The target is orotate phosphoribosyltransferase from Marichromatium.

Target sequence: MFRLRALLLPLGVALAISAPVGAETATSADGYQIHYNAIPTATLNPEIASEFKILRSKRRGMLNVGVRGPSEQGMGAPTRARVEVEALTPPSTEATRVPMREITIPERGTVHYVGEFPIEEEQLMVFRIAVTPEGSDQTTKVELEQQFFTED

Starting minibinder, the first template: GFSLAEFFKENPEVFRQLAQLFQQYLGMGEEDFKKFVKEVDEKELLSHERIRNYFIEKNPEKEDQAYGFFDQMFLMVPPLPGDKEDAQ

The two are predicted to dock like this:
């Protein structure tokens, strides 16, 4: 019924080796952990959407990117980054910039990079995501393929 | 008190989206996700941090994935009664 297909296409040398099956994660060559997903904004918690001025809609999507720093023992700390995103909607090959902005959730001390875009039912989108963590001179490029299902 | 299972019952689209994300990112099938939700309620894990830590306790090999995933999941689930206390 629901089909969520995520194809992890790490574009950098360091990312292809570290990407686990079924996860939207990547590890940079210098150990930063990058997590990303895309969801319809209708599924956001209403208080969060209101606080960050995100319109909840079945016709809108949101890409969320998070970065954690290197760690020798488990979790690295949430880390600020420069995040640049382009999206394309097959069969078109023209990429469109997705403006990204920083959102902080104080209760957890976490940092998110979010970008919004229109979606249609069953629409397939491809996101090209470039992340340069604060404290790193390396940019890690990943690709997310996401099909949106908003009707039930 | 708050029940995650009741929240999902009243918000079936959120349940379906989260079940798909748990499967995709954490490899947890829907039946295991339902069991996890029941355990969260039974153990009264009333913050996102406690829920994440419980998941890691049961799945220590997925710790790195869990932190990233649960950081993002908070955007879909309402604030829980213990979130402010645990953030202190």
């Amino acid at each position: 019924m629901f089909r969520l297909r995520a194809l992890l296409l790490p574009l950098g040398v360091a990312l292809a080796i570290s990407a686990p099956v079924g996860a939207e994660t990547a590890t940079s060559a210098d150990g930063y952990q990058i997590h990303y997903n895309a969801i319809p904004t209708a599924t956001l918690n209403p208080e969060i959407a209101s606080e960050f001025k995100i319109l909840r809609s079945k016709r809108r999507g949101m890409l969320n990117v998070g970065v954690r720093g290197p760690s020798e023992q488990g979790m690295g700390a949430p880390t600020r980054a420069r995040v640049e995103v382009e999206a394309l909607t097959p069969p078109s090959t023209e990429a469109t910039r997705v403006p990204m902005r920083e959102i902080t959730i104080p209760e957890r001390g976490t940092v998110h990079y979010v970008g919004e875009f229109p979606i249609e039912e069953e629409q397939l989108m491809v996101f090209r995501i470039a992340v340069t963590p604060e404290g790193s001179d390396q940019t890690t490029k990943v690709e997310l393929e996401q099909q949106f299902f908003t009707e039930d | 008190g708050f029940s995650l299972a009741e929240f999902f019952k009243e918000n079936p689209e959120v349940f379906r989206q989260l079940a798909q994300l748990f499967q995709q990112y954490l490899g947890m099938g829907e039946e295991d996700f339902k069991k996890f939700v029941k355990e969260v309620d039974e153990k009264e894990l009333l913050s996102h941090e406690r829920i994440r830590n419980y998941f890691i306790e049961k799945n220590p090999e997925k710790e790195d994935q869990a932190y990233g995933f649960f950081d993002q999941m908070f955007l879909m689930v309402p604030p829980l009664p213990g979130d402010k206390e645990d953030a202190q």

All structures and outcomes described here are computed predictions, and none has been measured.

Gln65Ser + Ala87Arg is predicted to be neutral, so the template stays. Binder Gln65, in helix 5, has no stable partner, and serine only grazes target His35. In the binder's tail, Arg87 keeps alanine's contact with target Glu107 and also reaches Arg108. Attraction to one may be offset by repulsion from the other.

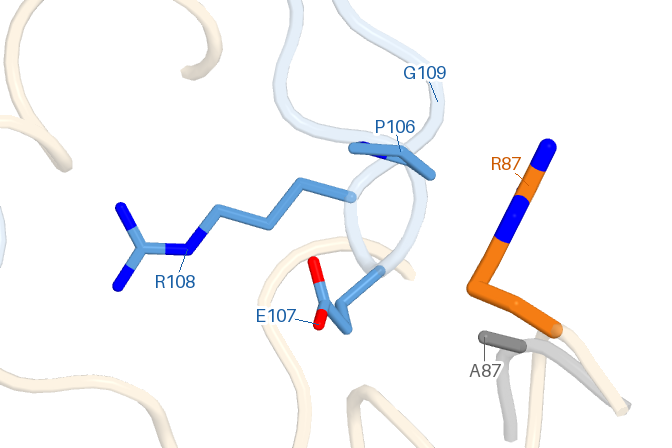
Ala87Arg near target Glu107 and Arg108, with the old side chain gray, the new one orange and target residues blue. Only one of the repeated predictions is pictured each time, with dashes for its possible hydrogen bonds; some don't hold up in repeat predictions, and the text doesn't count them.

Gln24Met + Leu75Glu ranks far lower. In the template, Gln24 of helix 2 hydrogen-bonds to target Glu24, and Leu75 of helix 5 pairs backbones with target Asn45. The mutant cannot be placed reliably. Methionine lacks the bonding amide and glutamate brings charge near hydrophobic target residues, so either could be responsible.

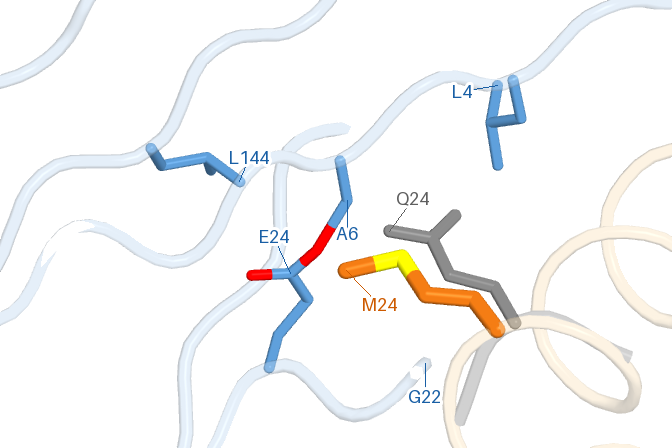
Gln24Met overlaid on the template pose, near target Gly22 and Glu24.

Glu13Asp + Gly68Asn is a predicted loss, with an uncertain binding mode. Binder Glu13 only brushes target Ala42, Thr43 and Lys58, while binder Gly68 just reaches target His35. These faint contacts explain little, though a side chain at 68 might crowd helix 5 against the target.

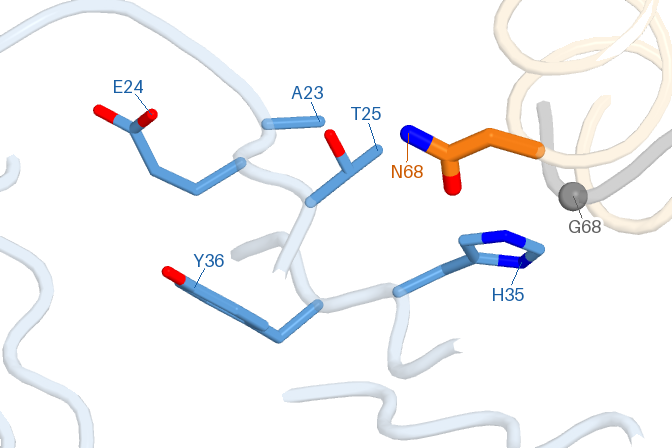
Gly68Asn beside target Thr25, His35 and Tyr36.

Asp71Gly + Met76Gln is predicted to be strongly deleterious, and no dependable pose emerges. Template Asp71 forms a salt bridge with target Arg68 and rests against Thr110, while template Met76 covers target Ile39 and Thr43. Glycine removes the charge and may loosen helix 5, and glutamine probably suits the largely nonpolar patch less well.

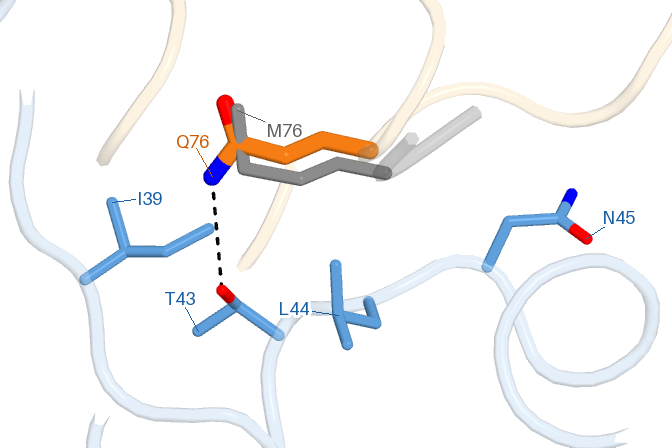
Met76Gln facing target Ile39, Thr43 and Leu44.

Tyr67Phe + Asp83Gly ranks lower. In a shifted pose, the binder's ring at 67 keeps target Met75 but leaves Arg68. Position 83, in helix 6, trades its salt bridge with target Arg108 for a backbone hydrogen bond, and binder Phe74 loses that arginine too. New contacts from binder Gln17 and Gln20 to target Pro40 and Phe149 apparently do not compensate.

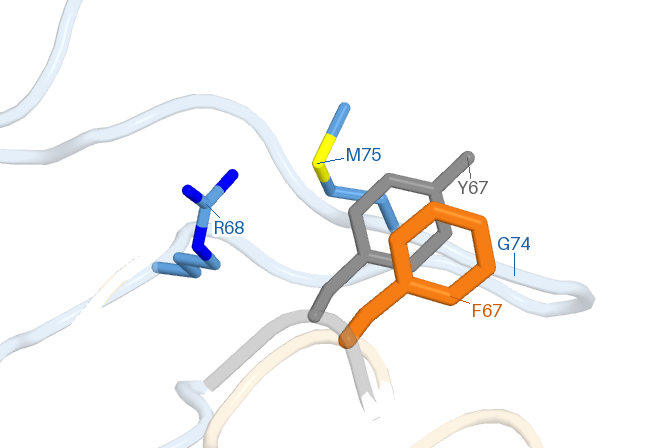
Tyr67Phe with target Arg68, Gly74 and Met75.

Tyr25Arg + Gln72Lys gives a large predicted loss and no trustworthy pose. Template Tyr25 lies along target Ala23, Glu24 and Asn37 and bonds to the backbones of Gly22 and Tyr36. Template Gln72 hydrogen-bonds to target His35, Asn37 and Asn64. Flexible cations probably cannot replace a flat ring and an amide that both donates and accepts hydrogen bonds.

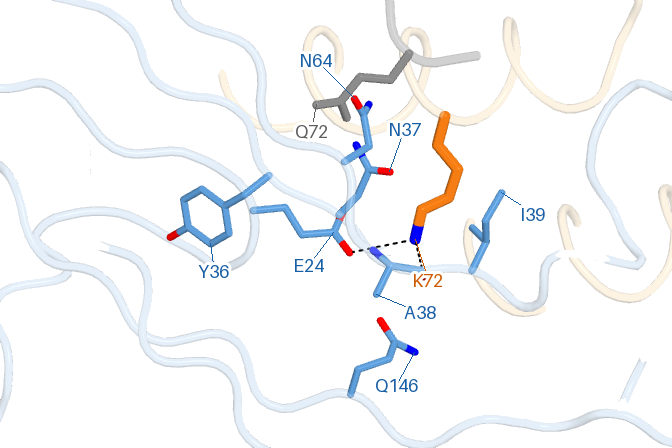
Gln72Lys among target Asn37, Ile39 and Asn64.

Tyr67Trp + Leu75Val is predicted to be deleterious, and its placement is unresolved. The bulkier indole may fit poorly where binder Tyr67 meets target Arg68 and Met75. Valine, shorter and less suited to helices than leucine, could disturb the backbone bond to target Asn45.

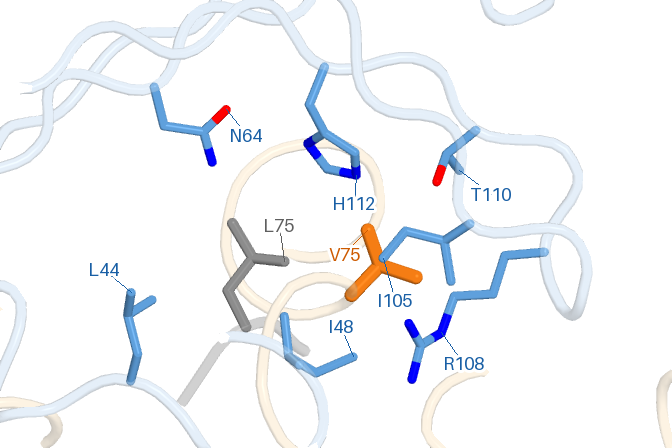
Leu75Val overlaid on the template pose, near target Leu44, Ile48 and His112.

Leu75Ile + Ala87Gly also ranks lower, without a reliable pose. Isoleucine preserves hydrophobicity but branches next to the backbone that bonds to target Asn45, so shape may matter here. Glycine, however, also removes the methyl group beside target Glu107, and the effects cannot be separated.

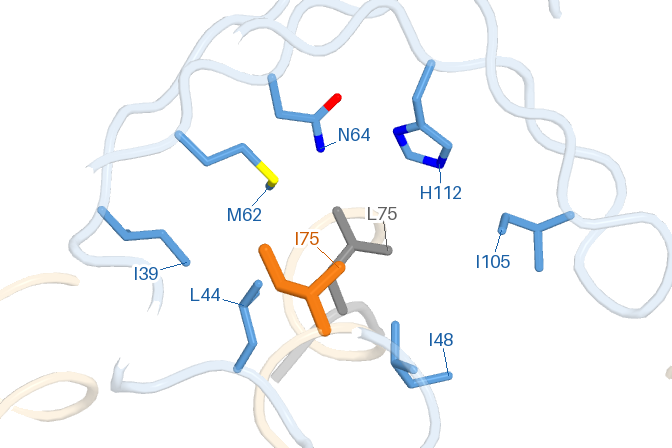
Leu75Ile among target Leu44, Ile48, Met62 and His112.

Gln17Val + Met76Pro ranks far lower, leaving the binding mode undefined. Both original binder residues lean on target Ile39 and Thr43, from helices 2 and 5 respectively. Valine has less reach and proline lacks the backbone hydrogen a helix needs, so that patch may lose cover from both sides.

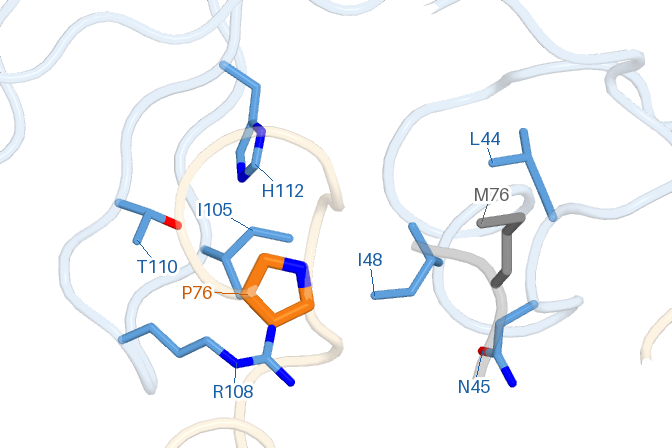
Met76Pro overlaid on the template pose, near target Leu44, Asn45 and Ile48.

Asp64Glu + Phe74Ala is a predicted gain and becomes the template. Binder Asp64 bonds to target Gln33, whereas the longer glutamate bonds to Thr27 and touches Met75. Ala74 replaces ring packing against target Arg108 with a backbone hydrogen bond and meets Thr110. The pose shifts, bringing binder Glu63 to target Met75 and binder Gln65 to target Gly22. Extra reach, reduced bulk or both may let helix 5 settle better.

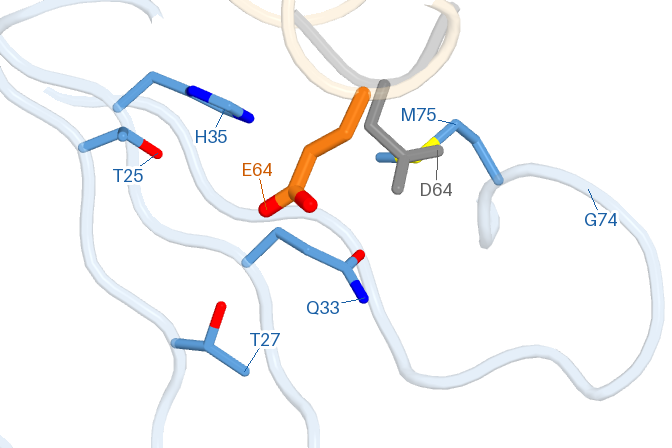
Asp64Glu near target Thr27, Gln33 and Met75.

Tyr67Phe + Asp71Leu ranks about level with the new template and is not kept. Phe67 retains target Arg68 and Met75, suggesting the hydroxyl is dispensable in this setting. Leu71 gives up the Arg68 salt bridge but nestles against target Gly66, Thr110 and His112, so nonpolar packing may make up for the lost charge pair.

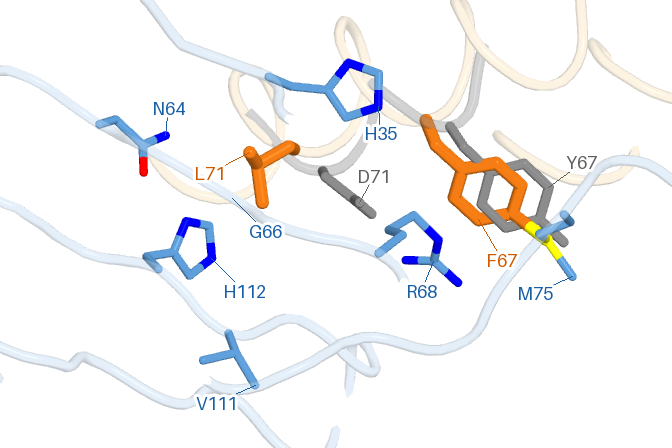
Asp71Leu and Tyr67Phe with target Gly66, Arg68, Met75 and His112.

Gln24Trp + Glu49Ile ranks far higher and is carried forward as the template. Binder Gln24 by now only skims target Pro20, while tryptophan bonds to that residue's backbone and spreads over Val21, Gly22 and Ala23. In helix 4, Ile49 packs against target Arg108, which glutamate hardly reaches. The pose adjusts, adding contacts from binder Gln17, Leu21 and Tyr25 to target Ile39, Asn37 and His35 respectively, while a few others lapse. Both mutations plausibly help by burying more surface.

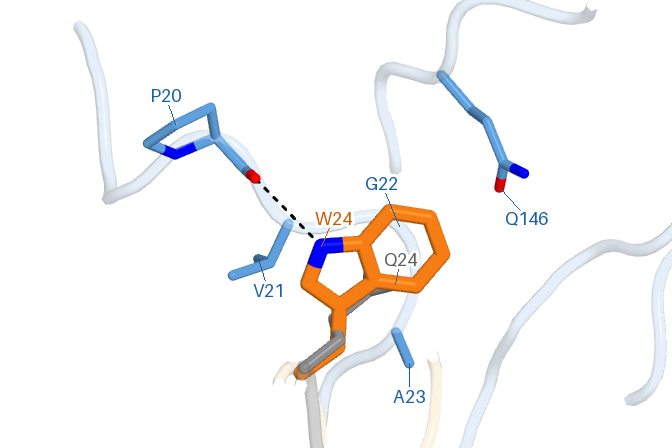
Gln24Trp at target Pro20 through Ala23, with the old binder overlaid on the mutant pose.

Gln65Met + Gln72Lys is predicted to be strongly deleterious. Template Gln72 hydrogen-bonds to target Asn37 and Asn64, whereas lysine merely grazes Glu47 in a different binding mode. Binder position 65 moves from the edge of target Thr25 to Arg108. Losing the amide's bonds is a likely cause, though methionine may contribute.

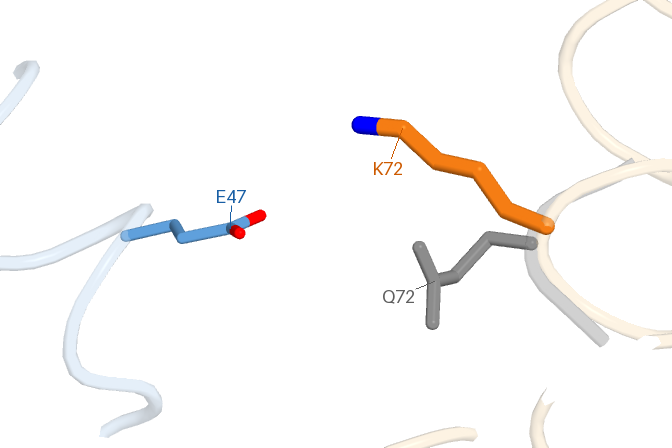
Gln72Lys near target Glu47, with the old binder overlaid on the mutant pose.

Trp24Leu + Gly68Lys brings a large predicted loss, and the complex is no longer well defined. Leucine has neither the indole's breadth nor its hydrogen-bond donor for the target's Pro20 to Ala23 stretch. Lysine, like asparagine earlier, may be too large beside target His35.

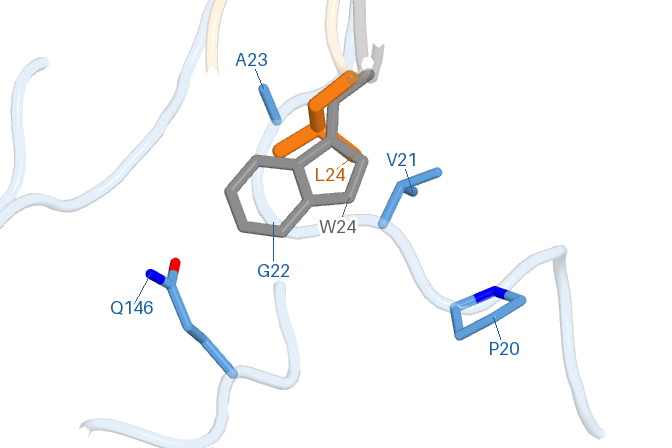
Trp24Leu overlaid on the template pose, beside target Pro20 through Ala23.

Tyr25Phe + Glu63Asp ranks far lower. Without the hydroxyl, binder residue 25 loses its hydrogen bonds to target Tyr36 and Asn37 and sits on Gly22 and Ala23. The shorter Asp63 lets go of target Gly74 and Met75. The pose slides, and binder Gln17, Leu21 and Trp24 lose packing, suggesting that even conservative changes can upset the alignment.

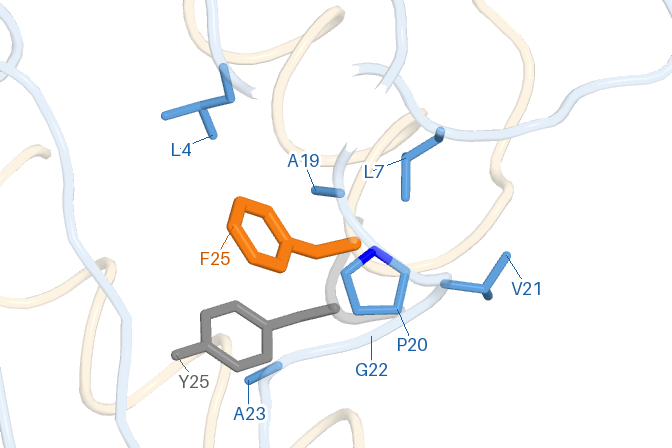
Tyr25Phe near target Val21, Gly22 and Ala23.

For Tyr67Asn + Gly68His, the predicted loss is large and no convincing pose remains. Asparagine offers little of the surface that binder Tyr67 lays against target Arg68 and Met75. Histidine adds bulk near target His35, again consistent with limited room at binder position 68.

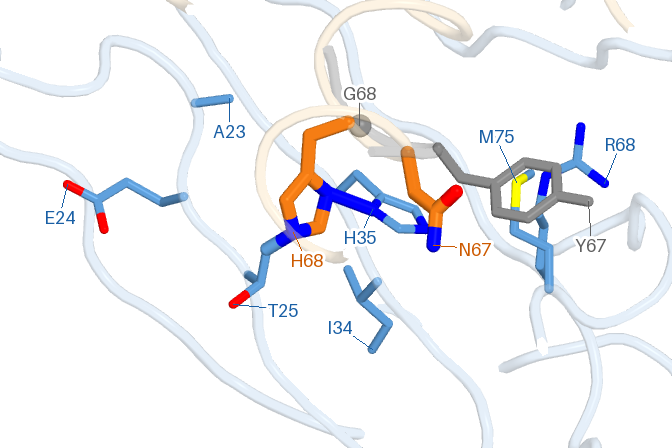
Tyr67Asn and Gly68His with target His35, Arg68 and Met75.

Gln65Val + Gln72Arg is predicted to be strongly deleterious. Val65 finds no lasting partner, and Arg72 lies against target Ala23 and Asn37 without glutamine's hydrogen bonds. As the pose moves, binder Trp24 leaves target Val21 and Gly22. As with lysine, a long cation seems a poor match for the target's asparagines.

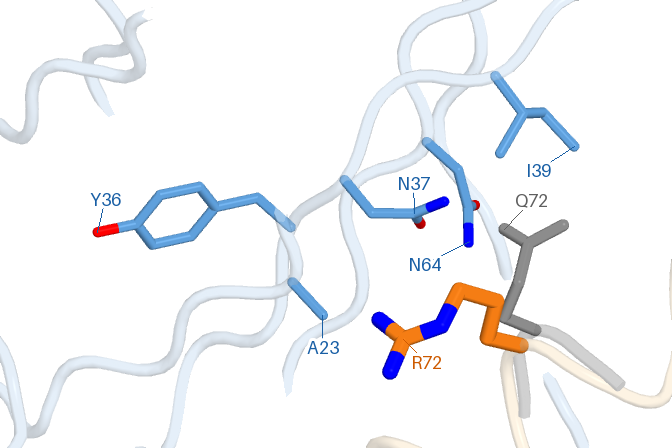
Gln72Arg among target Ala23, Asn37 and Asn64.

Gln17Phe + Val77Thr ranks far lower. Phe17 contacts target Thr43 instead of Ile39, while Thr77 preserves the binder loop's backbone bond to target Arg108. Binder Trp24, Tyr25 and Pro79 lose packing with target Gly22, Asn37 and Arg108 respectively. The ring may nudge helix 2, but these changes do not fully explain so large a drop.

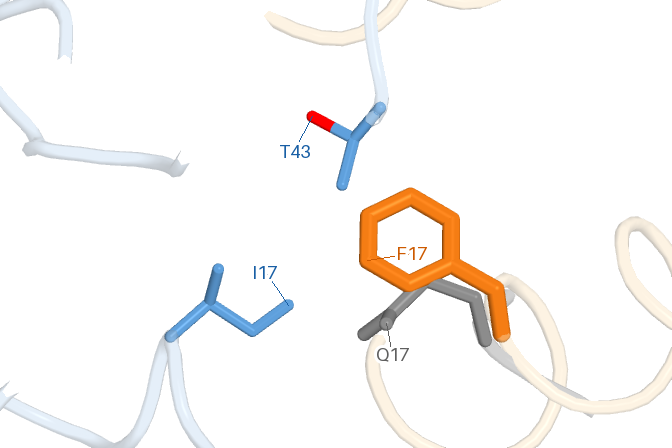
Gln17Phe near target Ile17 and Thr43, with the old binder overlaid on the mutant pose.

The best design carries Gln24Trp + Glu49Ile + Asp64Glu + Phe74Ala, ranks far higher than the start and has a confidently predicted interface.

Final sequence: GFSLAEFFKENPEVFRQLAQLFQWYLGMGEEDFKKFVKEVDEKELLSHIRIRNYFIEKNPEKEEQAYGFFDQMALMVPPLPGDKEDAQ

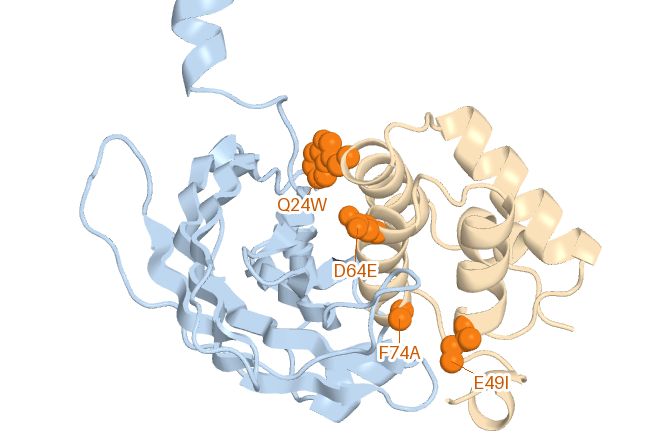
The final complex, with the target pale blue, the binder pale orange and side chains that differ from the start as orange spheres.

The predictions favor a binder anchored through helices 2 and 5, although paired mutations make each residue's role an inference. On helix 2, they favor a broad, hydrogen-bonding tryptophan at 24 for target Pro20 to Ala23, tyrosine at 25 for target Tyr36 and Asn37, and glutamine at 17 against target Ile39. Helix 5 does best with long acidic residues at 63 and 64 and a tyrosine-sized ring at 67 around target Met75, a neutral amide at 72 for target Asn37 and Asn64, and hydrophobic Leu75 and Met76. Binder position 71 appears to accept either a salt-bridging aspartate or a packing leucine. Around target Arg108, the preferred binder set is nonpolar Ile49, small Ala74 and acidic Asp83.

The lower-ranked mutants argue against bulk at binder position 68, positive charge at 25 or 72, smaller side chains at 24, 25 or 63, charge or branching near the backbone at 75, and polar or helix-breaking residues at 76.